# Side-chain edits in a minibinder against a PUA domain-containing protein

The target is a PUA domain-containing protein from Nanoarchaeota.

Target sequence: MKSLDKKSRKNLIEILKNNYKIECEKLKNENIFLDEENNIYIYNNIPIAFIKDNKIYPTIFLINECETNMNYIKVNIGAKEKILNGADVFRPGIIEFSDFKKDEIILIISEDDKLLAIGRALYDSNDAIKMEKGKIIENIHYYGDKITKYYLNKIKN

Starting binder sequence: MSEEERRRQREYAAQLKALVDAEEVNVEGELSVAEEAYSVVKDPTLKRLVYIFYMIAGDPPNEKTRDNLEEVVEAIEAYLR

The predicted pose of the binder on its target:
Amino acid sequence: MKSLDKKSRKNLIEILKNNYKIECEKLKNENIFLDEENNIYIYNNIPIAFIKDNKIYPTIFLINECETNMNYIKVNIGAKEKILNGADVFRPGIIEFSDFKKDEIILIISEDDKLLAIGRALYDSNDAIKMEKGKIIENIHYYGDKITKYYLNKIKN
Amino acid sequence: MSEEERRRQREYAAQLKALVDAEEVNVEGELSVAEEAYSVVKDPTLKRLVYIFYMIAGDPPNEKTRDNLEEVVEAIEAYLR
Repeated sequence: MKSLDKKSRKNLIEILKNNYKIECEKLKNENIFLDEENNIYIYNNIPIAFIKDNKIYPTIFLINECETNMNYIKVNIGAKEKILNGADVFRPGIIEFSDFKKDEIILIISEDDKLLAIGRALYDSNDAIKMEKGKIIENIHYYGDKITKYYLNKIKN
Repeated sequence: MSEEERRRQREYAAQLKALVDAEEVNVEGELSVAEEAYSVVKDPTLKRLVYIFYMIAGDPPNEKTRDNLEEVVEAIEAYLR
């Protein structure tokens, strides 16, 4: 596990701000580590971002603790269980869409406004809202996944 | 941190452990205790761990869910040690 230099830390913060509209003042003056084996960025033992397919993604832990303006879908209660078990999101489970584009990383929010996961939009929201069935969002990261377990192991050790 | 606050934290941890260790799964009890703890606890790390518990406890009680909740309780206990 390796501490980021000043340039790398600044670059990560700019990616989070520019690509995800995440602004976290607490990251600006603190050490951020990269676990190169697991491709996870860590701040204060919290996984805050991860690398998948050569792209940097925020974690749900970072999103819950910082200001963000990410787009979203809201899902019904029946979909919550499946999403927290890693399932992709299908059209019948979606009760609300914000305005997003294909391939955008979006929040998956429960009917009671709890963040469940983040996913990648497979369609523009305007197209998805017209569909009656099919996979709309690819689930990328959710509570209870490997990143959650990584955090729990960090706390235990 | 006050002694009273630390005692309250340990009481919540003990309640969650007892629920997870029980022979019969009590999802309603797990959600209720976790939600209460989340509203009361001020320590950011414990608050985050309890939130993770809450989110996972809402899932169906299968082998994966129960294993995950055990891991969360272990992390809470380690943190409060």

All structures and binding outcomes here are computer predictions, not measurements.

## 1. Binder positions 48 and 55

Arg48 to Asn with Met55 to Gln, both in helix 3, is computed to be strongly unfavorable relative to the starting design. Arg48 forms a salt bridge with target Glu65, hydrogen-bonds to target Tyr151, and lies against that ring and target Ile46. The short, neutral Asn keeps only the packing on Tyr151, while Gln55 loses methionine's contact with target Leu116. Either loss could contribute, and the starting design remains the current lead.

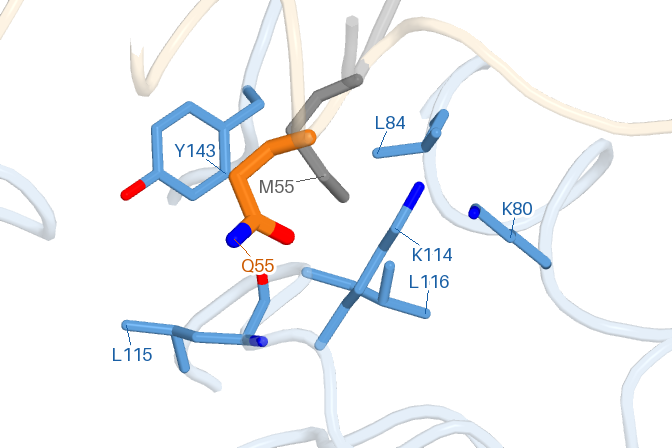
Met55 to Gln, with the old side chain in gray, the new in orange, and target residues including Lys114, Leu116 and Tyr143 in blue. Dashes in these pictures mark polar contacts in a single prediction; the description keeps to bonds found in a majority of the models.

## 2. Binder positions 48 and 64

Pairing Arg48 to Gln with Lys64 to His is also computed to be very unfavorable. Gln48 trades arginine's partners for packing and a backbone hydrogen bond at target Phe61. In helix 4, position 64 loses its hydrogen bond to target Tyr142, and binder Asn68 loses those to target Gly144 and Lys149. Both steps so far remove Arg48, which suggests that its reach and charge matter.

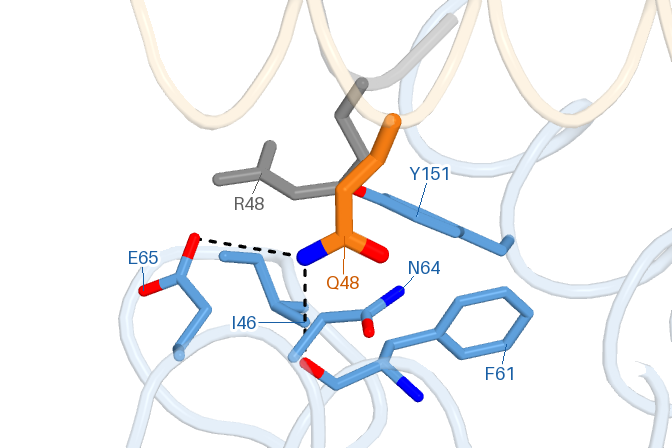
Arg48 to Gln among target Ile46, Phe61, Glu65 and Tyr151.

## 3. Binder positions 49 and 74

This step combines Leu49 to Phe with Glu74 to Gln and is computed to be markedly unfavorable. Leu49, in helix 3, touches target Ile155, and the larger Phe also reaches target Tyr151 and Leu152. In helix 4, Gln74 replaces a salt bridge to target Lys156 with a neutral hydrogen bond and packing. Added contact need not mean a better fit: the ring may crowd the target helix, though the lost charge could also count.

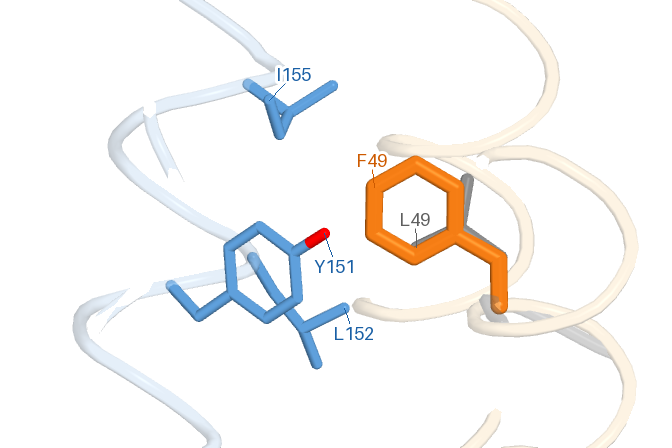
Leu49 to Phe beside target Tyr151, Leu152 and Ile155.

## 4. Binder positions 52 and 55

Ile52 to Val and Met55 to Asn together are computed to be about neutral, and are not kept. Val52 still meets target Phe61 and Tyr143 but no longer reaches Thr148 or Tyr151, and Asn55 retains only Tyr143. New backbone hydrogen bonds, from binder Tyr54 to target Lys114 and binder Ala57 to target Lys80, may offset the thinner packing. Methionine thus appears replaceable, which points toward Arg48 as the main loss in step 1.

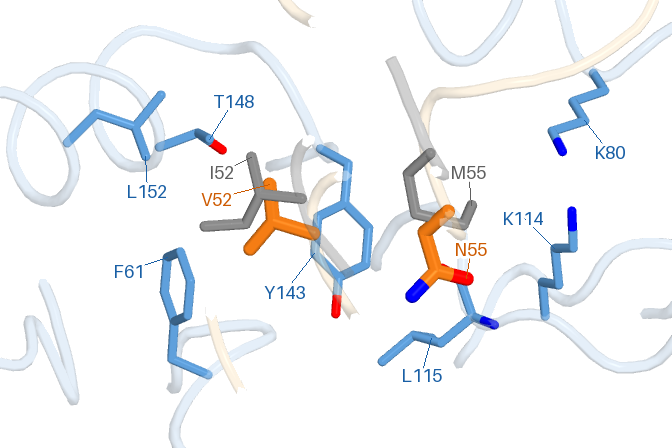
Ile52 to Val and Met55 to Asn near target Phe61, Lys114, Tyr143 and Thr148.

## 5. Binder positions 74 and 75

Glu74 to Gln, now with Ala75 to Tyr, is computed to be severely unfavorable. In the current lead, the methyl group of Ala75 sits against target Leu152 and Ile155. The variant cannot be placed reliably on the target, so its contacts are unknown. A plausible inference is that tyrosine overfills the space between the helices.

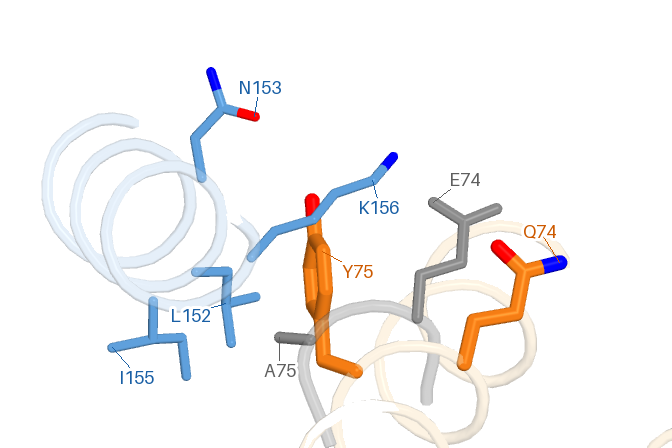
Glu74 to Gln and Ala75 to Tyr with target Leu152, Ile155 and Lys156.

## 6. Binder positions 72 and 79

Val72 to Leu with Tyr79 to Phe, both in helix 4, is computed to make little difference, and the current lead stands. Leu72 rests on target Leu152 as valine does, and either ring at 79 only grazes target Ile155. These conservative edits preserve the local chemistry. A new salt bridge from binder Glu71 to target Lys149 brings no evident net benefit.

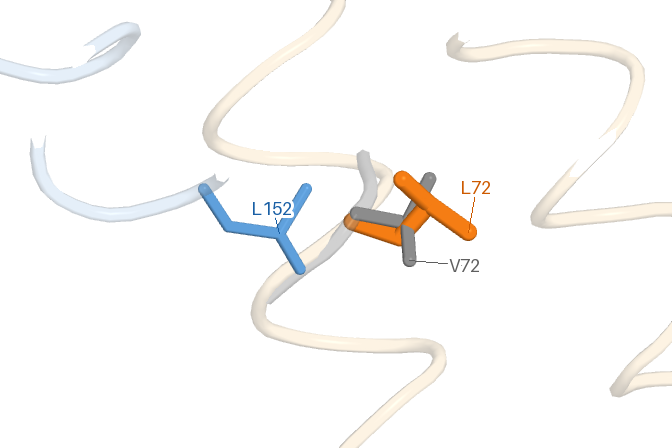
Val72 to Leu next to target Leu152.

## 7. Binder positions 49 and 74

When Leu49 to Phe accompanies Glu74 to Asp, the result is computed to be strongly unfavorable. Phe49 again spreads across target Tyr151, Leu152 and Ile155. Asp74 keeps the negative charge but, being one carbon shorter, scarcely reaches target Lys156. Phenylalanine is the suspect shared with step 3, yet both steps also break the salt bridge, so neither isolates it.

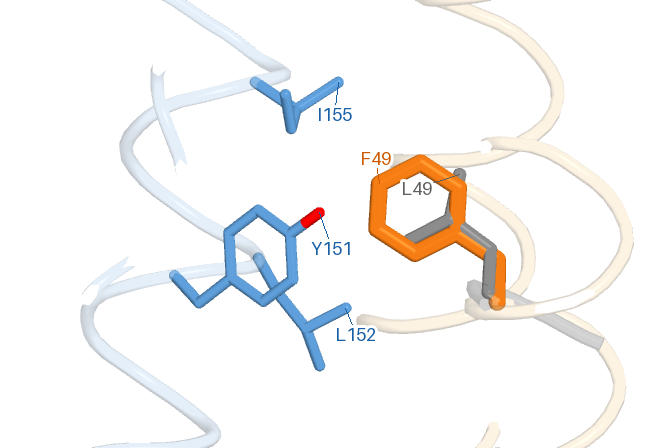
Leu49 to Phe facing target Tyr151, Leu152 and Ile155.

## 8. Binder positions 58 and 71

Gly58 to Gln with Glu71 to Asp is computed to be favorable, and this variant becomes the current lead. At the end of helix 3, where glycine has no lasting contact, Gln58 hydrogen-bonds to target Lys80. In helix 4, Glu71 only brushes the target, whereas Asp71 forms a salt bridge with target Lys156.

Each edit gives a lysine a polar partner, and either may account for the gain. Binder Lys64 and Asn68 lose their hydrogen bonds to the target, so these look dispensable, which further implicates the Arg48 edit in step 2.

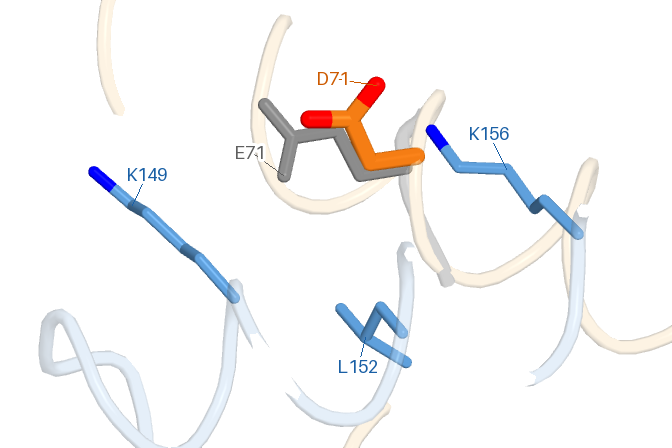
Glu71 to Asp near target Lys149, Leu152 and Lys156.

## 9. Binder positions 48 and 74

Against the new lead, Arg48 to Tyr plus Glu74 to Thr is computed to be highly unfavorable. No dependable bound arrangement emerges. The edits remove the charges that pair with target Glu65 and Lys156, and a rigid, neutral ring is probably a poor substitute for arginine's flexible stem and charged tip.

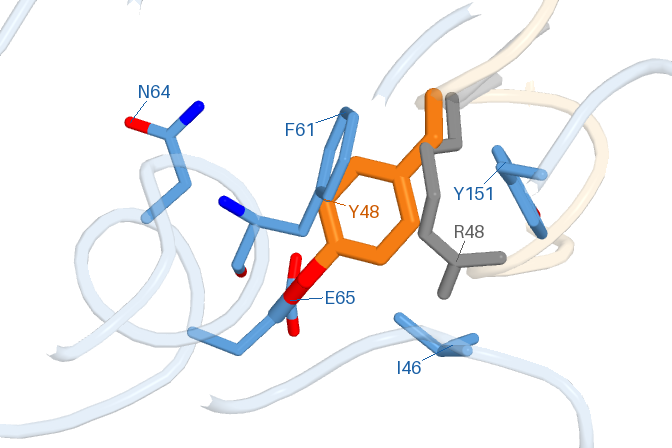
Arg48 to Tyr with target Ile46, Phe61, Glu65 and Tyr151.

## 10. Binder positions 49 and 72

Leu49 to Arg and Val72 to Tyr are jointly computed to be very unfavorable. The original aliphatic side chains cover target Ile155 and Leu152, respectively, but the variant's placement is too uncertain to assign contacts. Putting a charge and a bulky ring against this hydrophobic patch may prevent close approach.

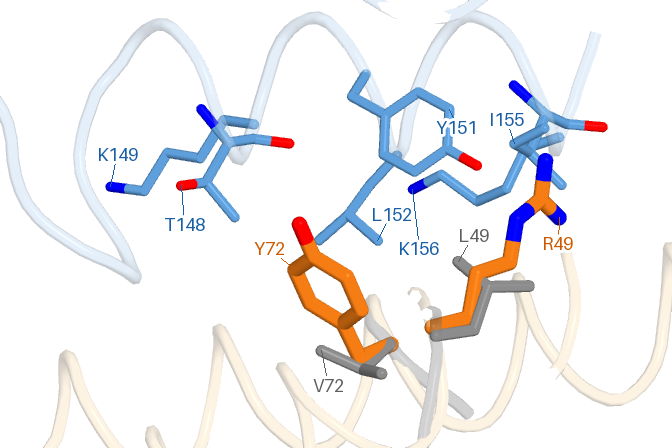
Leu49 to Arg and Val72 to Tyr, overlaid on the earlier design's pose, near target Tyr151, Leu152 and Ile155.

## 11. Binder positions 51 and 74

The combination of Tyr51 to Ile and Glu74 to Tyr is computed to be favorable, and both edits pass into the current lead. Ile51, in helix 3, maintains the packing on target Lys114 and Tyr143 with a smaller side chain. Tyr74 lies against target Lys156 without a salt bridge, so a charge at 74 is not essential, at least with binder Asp71 present.

Elsewhere, binder Glu35 gains a salt bridge to target Lys114 but also approaches the like charge of target Asp112. These mixed changes do not clearly explain the gain.

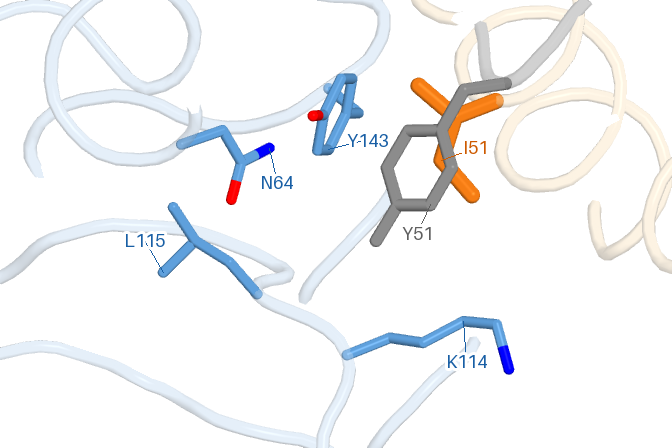
Tyr51 to Ile beside target Lys114, Leu115 and Tyr143.

## 12. Binder positions 60 and 68

Pro60 to Asn with Asn68 to Asp is computed to be essentially neutral and is set aside. In the loop between helices 3 and 4, Asn60 exchanges proline's packing on target Glu81 for a hydrogen bond. Asp68 turns a glancing contact with target Lys149 into a salt bridge. Such polar pairs compete with water and may yield little, and binder Glu35 and Ile51 also lose packing on target Lys114.

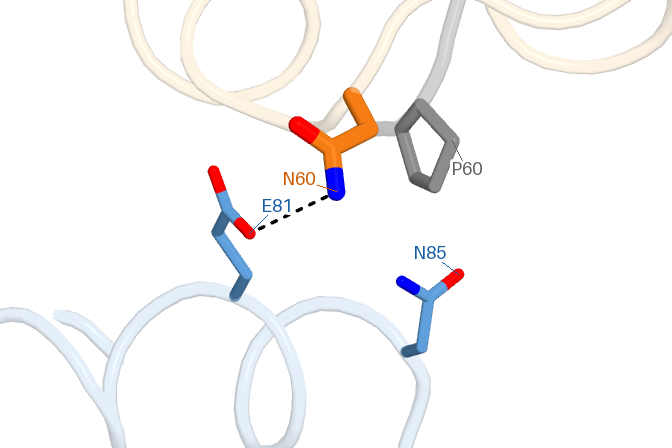
Pro60 to Asn alongside target Glu81 and Asn85.

## 13. Binder positions 59 and 74

Together, Asp59 to Gly and Tyr74 to Glu are computed to be favorable, giving a new current lead. Gly59 gives up a hydrogen bond to target Asn85, and neighboring binder Pro60 now packs there. Glycine may let the loop settle, and it removes a negative charge near target Glu81.

Glu74 recovers its salt bridge with target Lys156, while binder Ala75 and Ala78 gain contact with target Leu152 and Lys156, respectively. Binder Glu35 loses its contacts from step 11. The benefit could come from the loop, helix 4 or both.

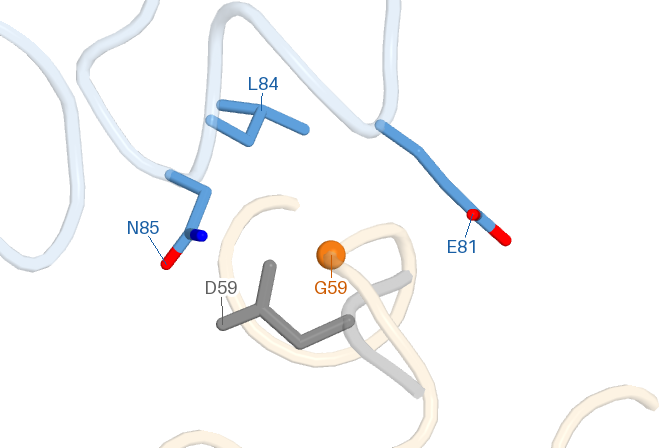
Asp59 to Gly near target Glu81, Leu84 and Asn85.

## 14. Binder positions 55 and 68

Met55 to Phe with Asn68 to Ser is computed to leave binding about unchanged, so neither edit is retained. Phe55 keeps methionine's contacts with target Lys114, Leu116 and Tyr143 and adds Leu84, while Ser68 hydrogen-bonds to target Lys149. The site around 55 seems roomy enough for a ring without clearly rewarding it.

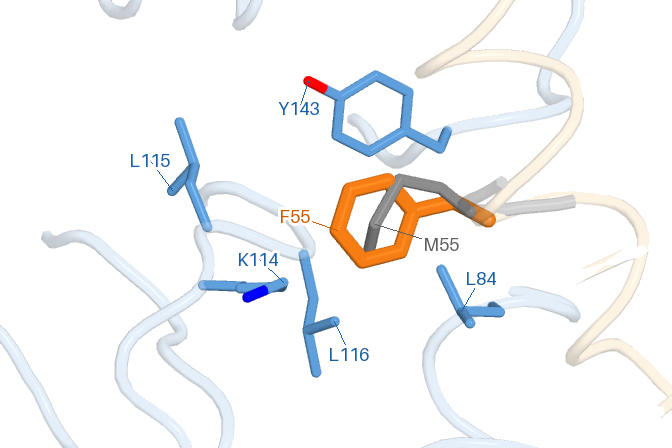
Met55 to Phe among target Leu84, Lys114, Leu116 and Tyr143.

## 15. Binder positions 55 and 75

A step joining Met55 to Ile and Ala75 to Asp is computed to be sharply unfavorable. Ile55 swaps target Leu116 for Leu84, and Asp75 leaves target Leu152 to lie against Ile155 and Lys156. The binder shifts, and its Arg48 loses packing on target Tyr151. Since position 55 tolerates both Asn and Phe, the likelier cause is a carboxylate on a hydrophobic surface, although isoleucine's branching may contribute.

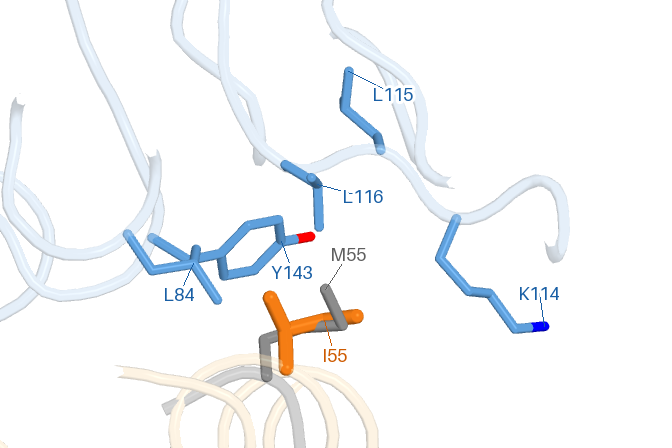
Met55 to Ile with target Leu84, Lys114, Leu116 and Tyr143.

## 16. Binder positions 54 and 58

Tyr54 to Ser plus Gln58 to Leu is computed to be roughly neutral, leaving the current lead in place. Tyr54 only skims target Lys114, so serine has little contact to lose. Leu58 forfeits the hydrogen bond to target Lys80 and touches its surroundings lightly. That bond therefore seems optional, a caution against crediting step 8 to Gln58 alone.

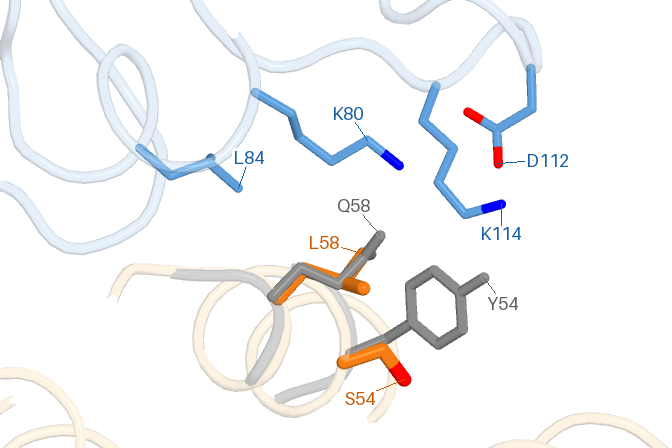
Tyr54 to Ser and Gln58 to Leu near target Lys80, Leu84, Asp112 and Lys114.

## 17. Binder positions 48 and 58

Arg48 to Val with Gln58 to Tyr is computed to be strongly unfavorable. Tyr58 packs broadly and hydrogen-bonds to target Ser110 and Asp112. Val48 makes hydrophobic contact with target Ile46, Phe61 and Tyr151, but lacks the salt bridge to Glu65 and the hydrogen bond to Tyr151. Read alongside the other edits at 48, this suggests that packing cannot replace arginine's polar interactions.

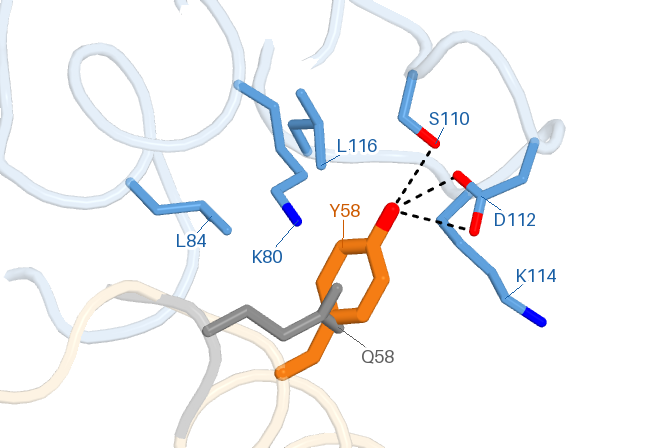
Gln58 to Tyr among target Lys80, Leu84, Ser110, Asp112 and Lys114.

## The resulting design and the target's preferences

The best design is that of step 13, which is predicted to bind far better than the start. It carries Tyr51 to Ile, Gly58 to Gln, Asp59 to Gly and Glu71 to Asp, with position 74 back at Glu.

Final binder sequence: MSEEERRRQREYAAQLKALVDAEEVNVEGELSVAEEAYSVVKDPTLKRLVIIFYMIAQGPPNEKTRDNLEDVVEAIEAYLR

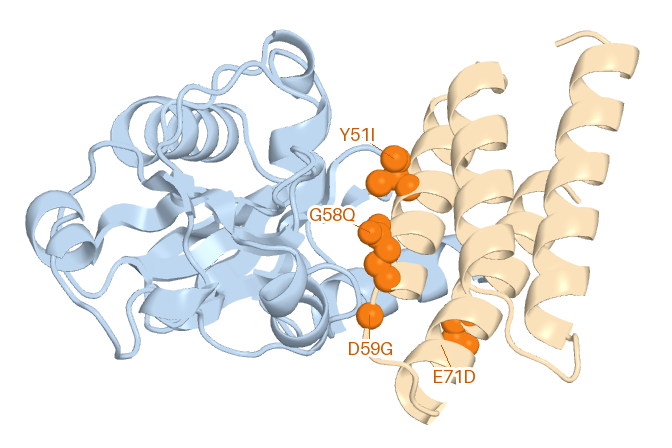
The whole final complex, with the target in pale blue, the binder in pale orange and side chains that differ from the start as orange spheres.

On binder helix 3, the predictions favor Arg48, which pairs with target Glu65 and engages target Tyr151. Every variant lacking it fares far worse, though each carries a second edit. Hydrophobic residues at binder positions 51, 52 and 55 cover the surface around target Tyr143 with some latitude in size, and 55 also tolerates polar Asn.

Against target Leu152 and Ile155, the predictions favor modest nonpolar binder residues: Leu at 49, Val or Leu at 72, and Ala at 75. At the edges, the preferred combination has binder Asp71 and Glu74 facing target Lys156, binder Gln58 reaching target Lys80, and Gly59 in the binder loop, although no step isolates their contributions.

The predictions argue against replacing Arg48, placing aromatic bulk or charge at binder positions 49 and 75, and assuming that extra contacts at the edges will repay a loss at these sites.